Substitutions in a minibinder designed against signal peptidase I

The target is signal peptidase I from the SAR202 cluster.

Target sequence: MDFITGFIQRLIYLFTSARFVVDGASMEPTLVDSQSVVAVRSGRRSIRLERGDIVVFSHPEYPERIFIKRIVGFPDEQVRVAGGQVYIDDLLLPEPYLNGWTVDRPDLNRTWWNGPGELFVVGDNRQESRDSRSFGPVDGELILGRVWLRCWPLSSWTVEPGRKGRE

Starting binder sequence: DAELIKEQKALFREGLPLVEEAIDKARKSGKPDAPEKIKKFKKLRKDVKYFIKNDDVSEDDRMDMGMDAYDAAMYLLNN

Predicted structure:
């Protein structure tokens, strides 16, 4: 038991270049301020992005700012936000990770059309998040990685938190 | 950088018995997902053995190995 746990901790330590600390409330309750996450790079042999994945990316206008948000829209899709809900190509997107917590933001209700290679990303805390509803779709090249592990504090470890609560 | 890779190699060398144990536990489990787990853990074992002896493994491939090693360790904790 202790050897296996120690092995895991050393794995996380030796891969610190992929570790990020959550700063702010935009992904609450899924990720809360000061939690540590490990992100894995997209586009490599072991990583494929899926709808609902949580990603880490550089802000489109301020590259030194690093954001963590959930993917709701993929390249070449229409994304409409209305009544606290998201529609993909006019079909309601089931969002079980919100646990029934929807917030209408009439000032952010719009329709976007993702271009090739673009993703539409939204925070789980719909009231408190600056995301694609404010700055539009993001180029997939800005993605630094997909959140794979929430690893701090140890009592809250979760593998692939973006995929938890999905079928 | 060379010092980090050296430490990563040392960690994976210590982890080989853990990977062997995960393979053995999966074989004995009788569960429907056992063939998939065995295949994944055997690939990890092969990749780790290669990395220990070679310097041409990319950072991305080392990260993939780290995730797979994590999965093997968690498999042992949960089974």
């Amino acid at each position: 038991m202790d050897f296996i746990t120690g092995f895991i901790q050393r794995l996380i330590y030796l891969f610190t270049s992929a570790r990020f600390v959550v700063d702010g409330a935009s992904m609450e309750p899924t990720l809360v301020d000061s939690q540590s996450v490990v992100a894995v790079r997209s586009g490599r042999r072991s990583i494929r992005l899926e709808r609902g994945d949580i990603v880490v990316f550089s802000h489109p206008e301020y590259p030194e700012r690093i954001f963590i948000k959930r993917i709701v829209g993929f390249p070449d899709e229409q994304v409409r936000v209305a009544g606290g809900q998201v529609y993909i190509d006019d079909l309601l997107l089931p969002e079980p990770y919100l646990n029934g917590w929807t917030v209408d933001r009439p000032d952010l209700n719009r329709t976007w059309w993702n271009g090739p290679g673009e993703l539409f990303v939204v925070g789980d805390n719909r009231q408190e998040s600056r995301d694609s509803r404010s700055f539009g779709p993001v180029d997939g090249e800005l993605i630094l990685g997909r959140v794979w592990l929430r690893c701090w504090p140890l009592s809250s470890w979760t593998v692939e938190p973006g995929r938890k609560g999905r079928e | 950088d060379a010092e980090l890779i050296k430490e990563q190699k040392a960690l994976f060398r210590e982890g080989l018995p853990l990977v062997e144990e995960a393979i053995d536990k999966a074989r004995k489990s009788g569960k429907p997902d056992a063939p998939e787990k065995i295949k994944k853990f055997k690939k990890l074992r092969k990749d780790v053995k290669y990395f220990i002896k070679n310097d041409d493994v990319s950072e991305d491939d080392r990260m993939d190995m780290g995730m797979d090693a994590y999965d093997a360790a968690m498999y042992l904790l949960n089974n």

All structures and binding outcomes described here are computational predictions, and none has been measured.

Trial 1. The substitution p.Lys37Ala, in binder helix 2, leaves predicted affinity essentially unchanged. Neither lysine nor alanine makes a steady contact with the target, so this side chain appears to contribute little. The starting design remains the parent.

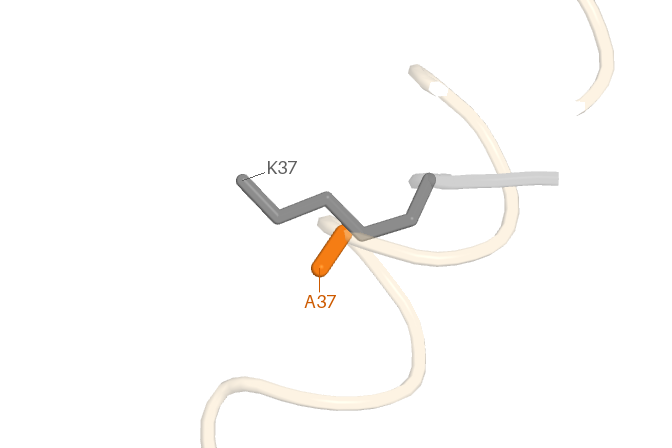
The p.Lys37Ala site, with no target residue close enough to draw; close-ups show the old side chain in gray, the new in orange and target residues in blue. Throughout, dashed lines are the polar contacts of just the one model drawn; some don't hold up in repeat predictions, and the text doesn't count them.

Trial 2. For p.Leu4Trp, in helix 1, the predicted effect is negative. The parent's Leu4 lies against target Leu14, whereas the variant cannot be placed on the target with confidence. A bulky indole may fit poorly where two aliphatic side chains met. Leu4 is retained.

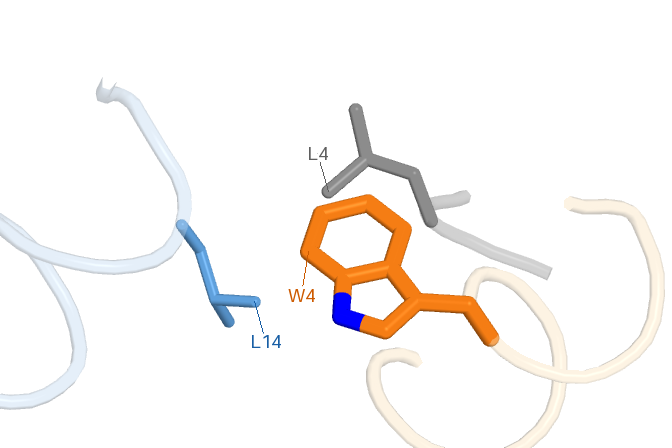
p.Leu4Trp beside target Leu14, with the variant overlaid on the parent's pose.

Trial 3. Predicted affinity decreases with p.Glu7Lys, also in helix 1. Glu7 touches target Leu14, and the lysine variant has no reliable binding pose. Reversing the charge may be unfavorable on a helix that passes target Arg10, although the Leu14 contact alone does not explain the result. Glu7 stays.

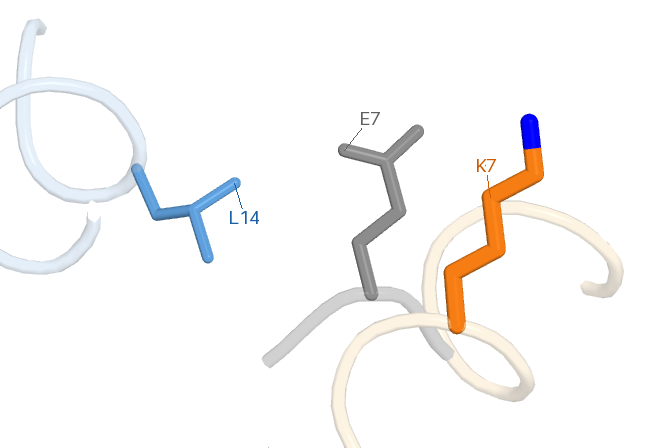
p.Glu7Lys and target Leu14, with the variant superimposed on the parent's pose.

Trial 4. In helix 3, p.Asp61Ala has a neutral predicted effect. Asp61 only grazes target Arg45, and alanine has no steady partner, suggesting that this carboxylate is dispensable. Elsewhere, binder Phe12 gains contact with target Phe15 while binder Gln8 loses target Leu14. The parent is unchanged.

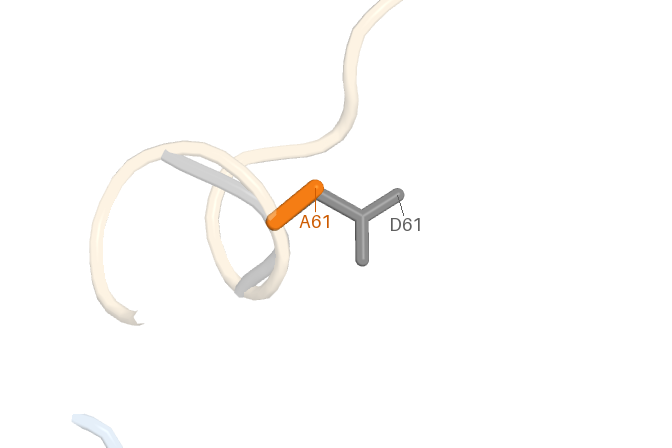
The p.Asp61Ala site, with the parent overlaid on the new pose and no target residue near enough to show.

Trial 5. With p.Leu4Ser in helix 1, predicted affinity decreases. No dependable pose emerges, and a small polar serine would offer target Leu14 little nonpolar surface. Together with the tryptophan result, this suggests that the position suits a medium-sized hydrophobic residue. The substitution is discarded.

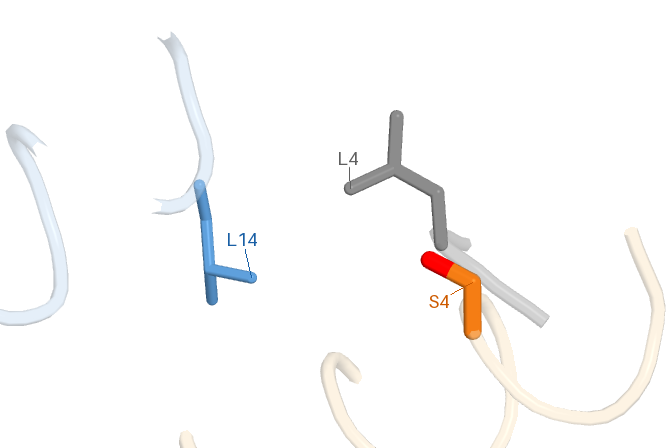
p.Leu4Ser next to target Leu14, with the variant placed on the parent's pose.

Trial 6. The predicted effect of p.Asp71Ile, in helix 3, is positive. Asp71 has no steady target contact, but isoleucine rests against target Trp148. Replacing a charge with a branched hydrocarbon beside this aromatic ring probably extends the hydrophobic interface.

Other contacts shift as well. Binder Asp60 gives up packing against target Arg44 and hydrogen-bonds to Ser42, while binder Tyr70 exchanges target Trp148 for Ile12. Binder Met67 gains target Arg45, and binder Met63 loses target Val40. This variant becomes the parent.

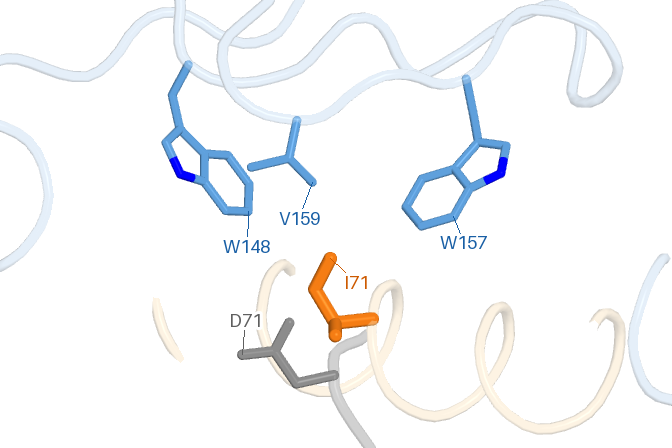
p.Asp71Ile with target Trp148, Trp157 and Val159.

Trial 7. Predicted affinity increases with p.Leu11Met, in helix 1. The binder's leucine contacts target Phe7, Arg10, Leu11 and Leu14, and methionine keeps the first three. Binder Phe12 now reaches target Leu11 and Leu14, and binder Tyr70 reaches target Phe15. Since methionine adds no partner itself, its flexible, unbranched chain may help by letting neighbors settle against the target helix. The substitution joins p.Asp71Ile in the parent.

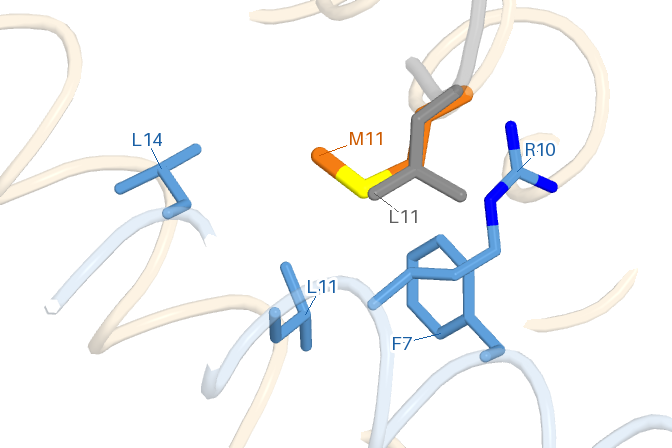
p.Leu11Met among target Phe7, Arg10, Leu11 and Leu14.

Trial 8. For p.Tyr70Glu, in helix 3, the predicted effect is strongly negative. The parent's Tyr70 nestles among target Ile8, Ile12, Phe15, Leu149, Cys151 and Trp157 and hydrogen-bonds to the Cys151 backbone. With glutamate, the binder's placement becomes uncertain. The likely costs are lost aromatic packing and a charge in a nonpolar pocket. Tyr70 is kept.

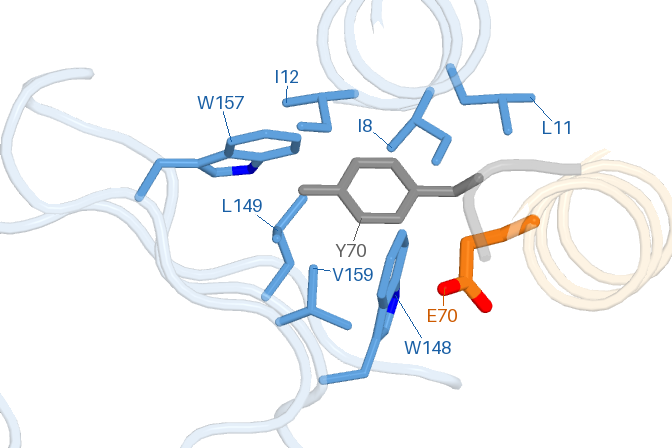
p.Tyr70Glu with target residues including Ile8, Ile12, Leu149 and Trp157.

Trial 9. At the same position, p.Tyr70Phe sharply decreases predicted affinity. The ring still touches target Ile8, Leu149 and Trp157, but trades Ile12, Phe15 and Cys151 for Leu11, Trp148 and Val159. The backbone hydrogen bond disappears, and binder Phe12 and Asp60 also lose contacts. Because phenylalanine lacks only the hydroxyl, that group probably anchors the ring in place. The parent stands.

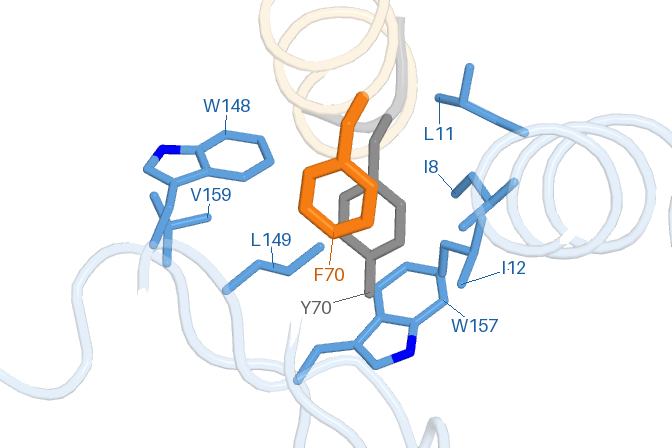
p.Tyr70Phe with target residues including Ile8, Leu11, Trp148 and Val159.

Trial 10. Introducing p.Asp64Tyr into helix 3 has a negative predicted effect. Asp64 forms a salt bridge with target Arg45 and hydrogen bonds with the Arg44–Arg45 loop. Tyrosine instead lies against target Val40 and Arg45 and bonds to the Ser42 backbone, while binder Asp60 loses target Ser42 and Gly43. The new packing apparently cannot replace a carboxylate beside this basic loop, and Asp64 remains.

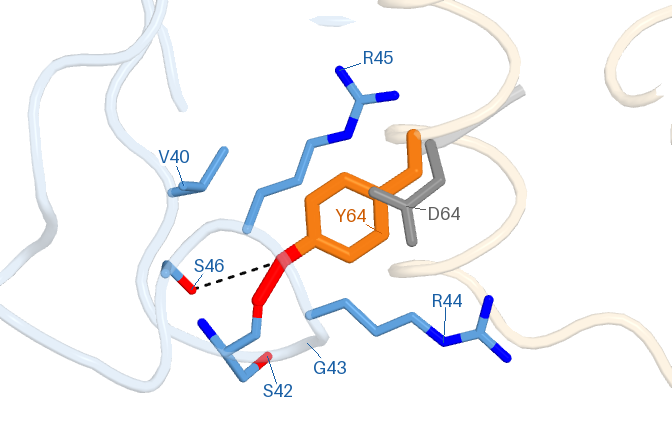
p.Asp64Tyr beside target Val40, Ser42, Arg44 and Arg45.

Trial 11. With p.Gly66Asn, in helix 3, predicted affinity increases. Glycine scarcely reaches target Leu11 and Phe15, whereas asparagine packs against both and hydrogen-bonds to the Leu11 backbone. It plausibly fills a gap while finding a partner for its polar amide.

Binder Leu4 also gains contacts with target Leu14 and Thr16, and binder Asp64 swaps its hydrogen bond to the target Arg44 backbone for a salt bridge with that residue. Binder Phe12 loses target Leu11 and Leu14. The substitution is carried forward in the new parent.

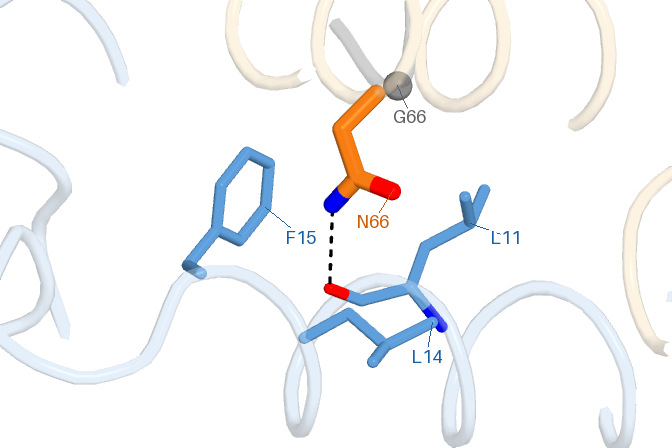
p.Gly66Asn with target Leu11, Leu14 and Phe15.

Trial 12. A large decrease in predicted affinity follows p.Tyr70Trp in helix 3. Tryptophan keeps most of tyrosine's partners, loses target Phe15 and adds target Leu11 and Leu154. However, the hydrogen bond to the target Cys151 backbone is gone, as is the one from binder Asn66 to target Leu11. A new salt bridge between binder Glu7 and target Arg10 does not compensate. As with phenylalanine, aromatic packing alone seems insufficient, and the parent keeps tyrosine.

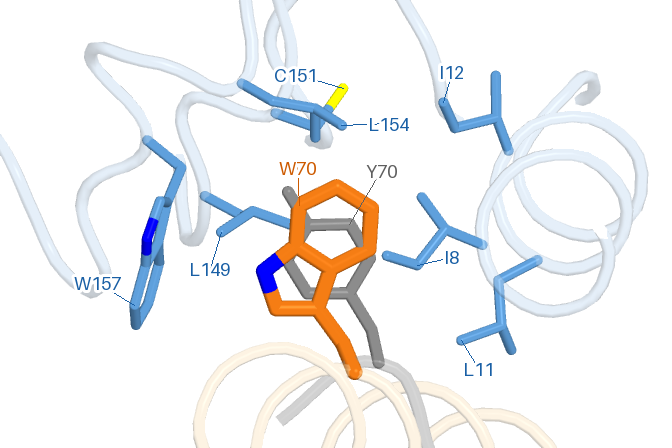
p.Tyr70Trp with target residues including Leu11, Cys151, Leu154 and Trp157.

Trial 13. The predicted effect of p.Tyr70Lys is strongly negative. Tyrosine's packing and its bond to target Cys151 give way to a model without a trustworthy pose. Lysine can donate hydrogen bonds, but it lacks a rigid ring, and this pocket appears to tolerate neither charge. The variant is set aside.

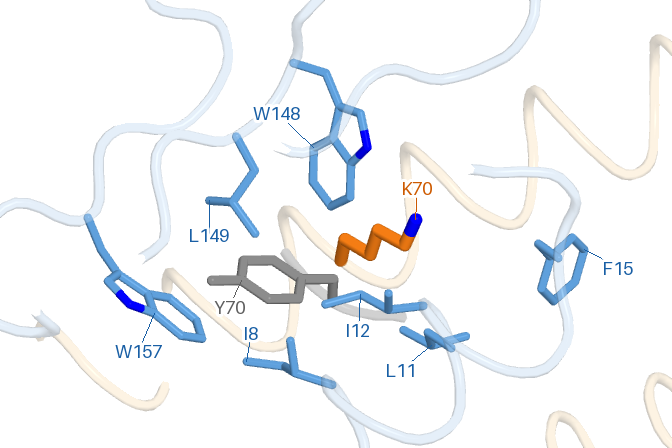
p.Tyr70Lys with target residues including Ile8, Ile12, Phe15 and Trp157.

Trial 14. In helix 1, p.Glu7Leu decreases predicted affinity. In the current parent, Glu7 only brushes target Arg10 and Tyr13, while leucine packs against Tyr13. These contacts do not explain the decrease. Both leucine and lysine remove a negative charge near Arg10, so a loose electrostatic attraction may matter. Glu7 is retained.

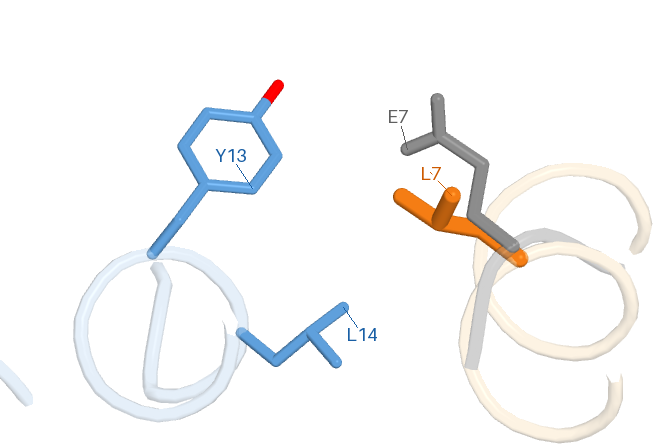
p.Glu7Leu beside target Tyr13 and Leu14.

Trial 15. Predicted affinity decreases greatly with p.Met67Asp, in helix 3. Met67 spans target Phe15, Val40, Arg45 and Trp148, and the aspartate variant yields no convincing pose. Despite the nearby arginine, a short charged side chain probably cannot replace methionine in this largely hydrophobic site. The parent is unchanged.

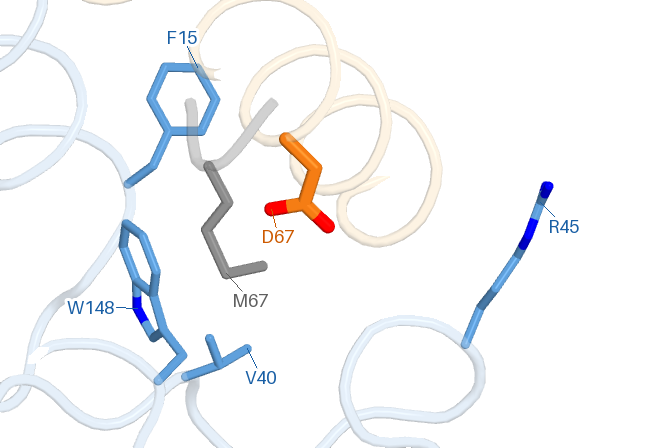
p.Met67Asp among target Phe15, Val40, Arg45 and Trp148.

The best design overall is p.Leu11Met + p.Gly66Asn + p.Asp71Ile. Its interface is modelled with confidence, and its predicted affinity is far higher than that of the starting design.

Final binder sequence: DAELIKEQKAMFREGLPLVEEAIDKARKSGKPDAPEKIKKFKKLRKDVKYFIKNDDVSEDDRMDMNMDAYIAAMYLLNN

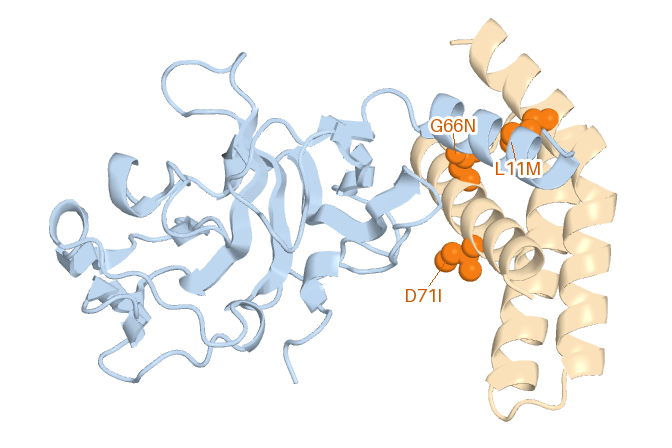
The final complex, with the target in pale blue, the binder in pale orange and the side chains that differ from the start as orange spheres.

For this target, the predictions favor a hydrophobic face, built from binder helices 1 and 3, with a few well-placed polar groups. Position 70 calls for tyrosine, which combines pocket packing with a hydrogen bond to the target Cys151 backbone. Nearby, Met67 and Ile71 supply nonpolar contact with target Trp148, and the small amide of Asn66 reaches the target Leu11 backbone. On helix 1, Leu4 and the flexible Met11 suit the target's nonpolar helix. Binder Leu18, Ala69, Ala73 and Leu77 also cover that helix, though they were not varied.

At the edges, the predictions favor acidic residues facing the target's arginines: Asp64 beside Arg44 and Arg45, and possibly Glu7 near Arg10. The untested binder Glu14 and Asp68 form further salt bridges, whereas Lys37 and Asp61 appear to matter little. The changes to avoid are charge at position 67 or 70, other aromatic rings in place of Tyr70, a very bulky or small polar residue at position 4, and loss of the acid at position 7 or 64.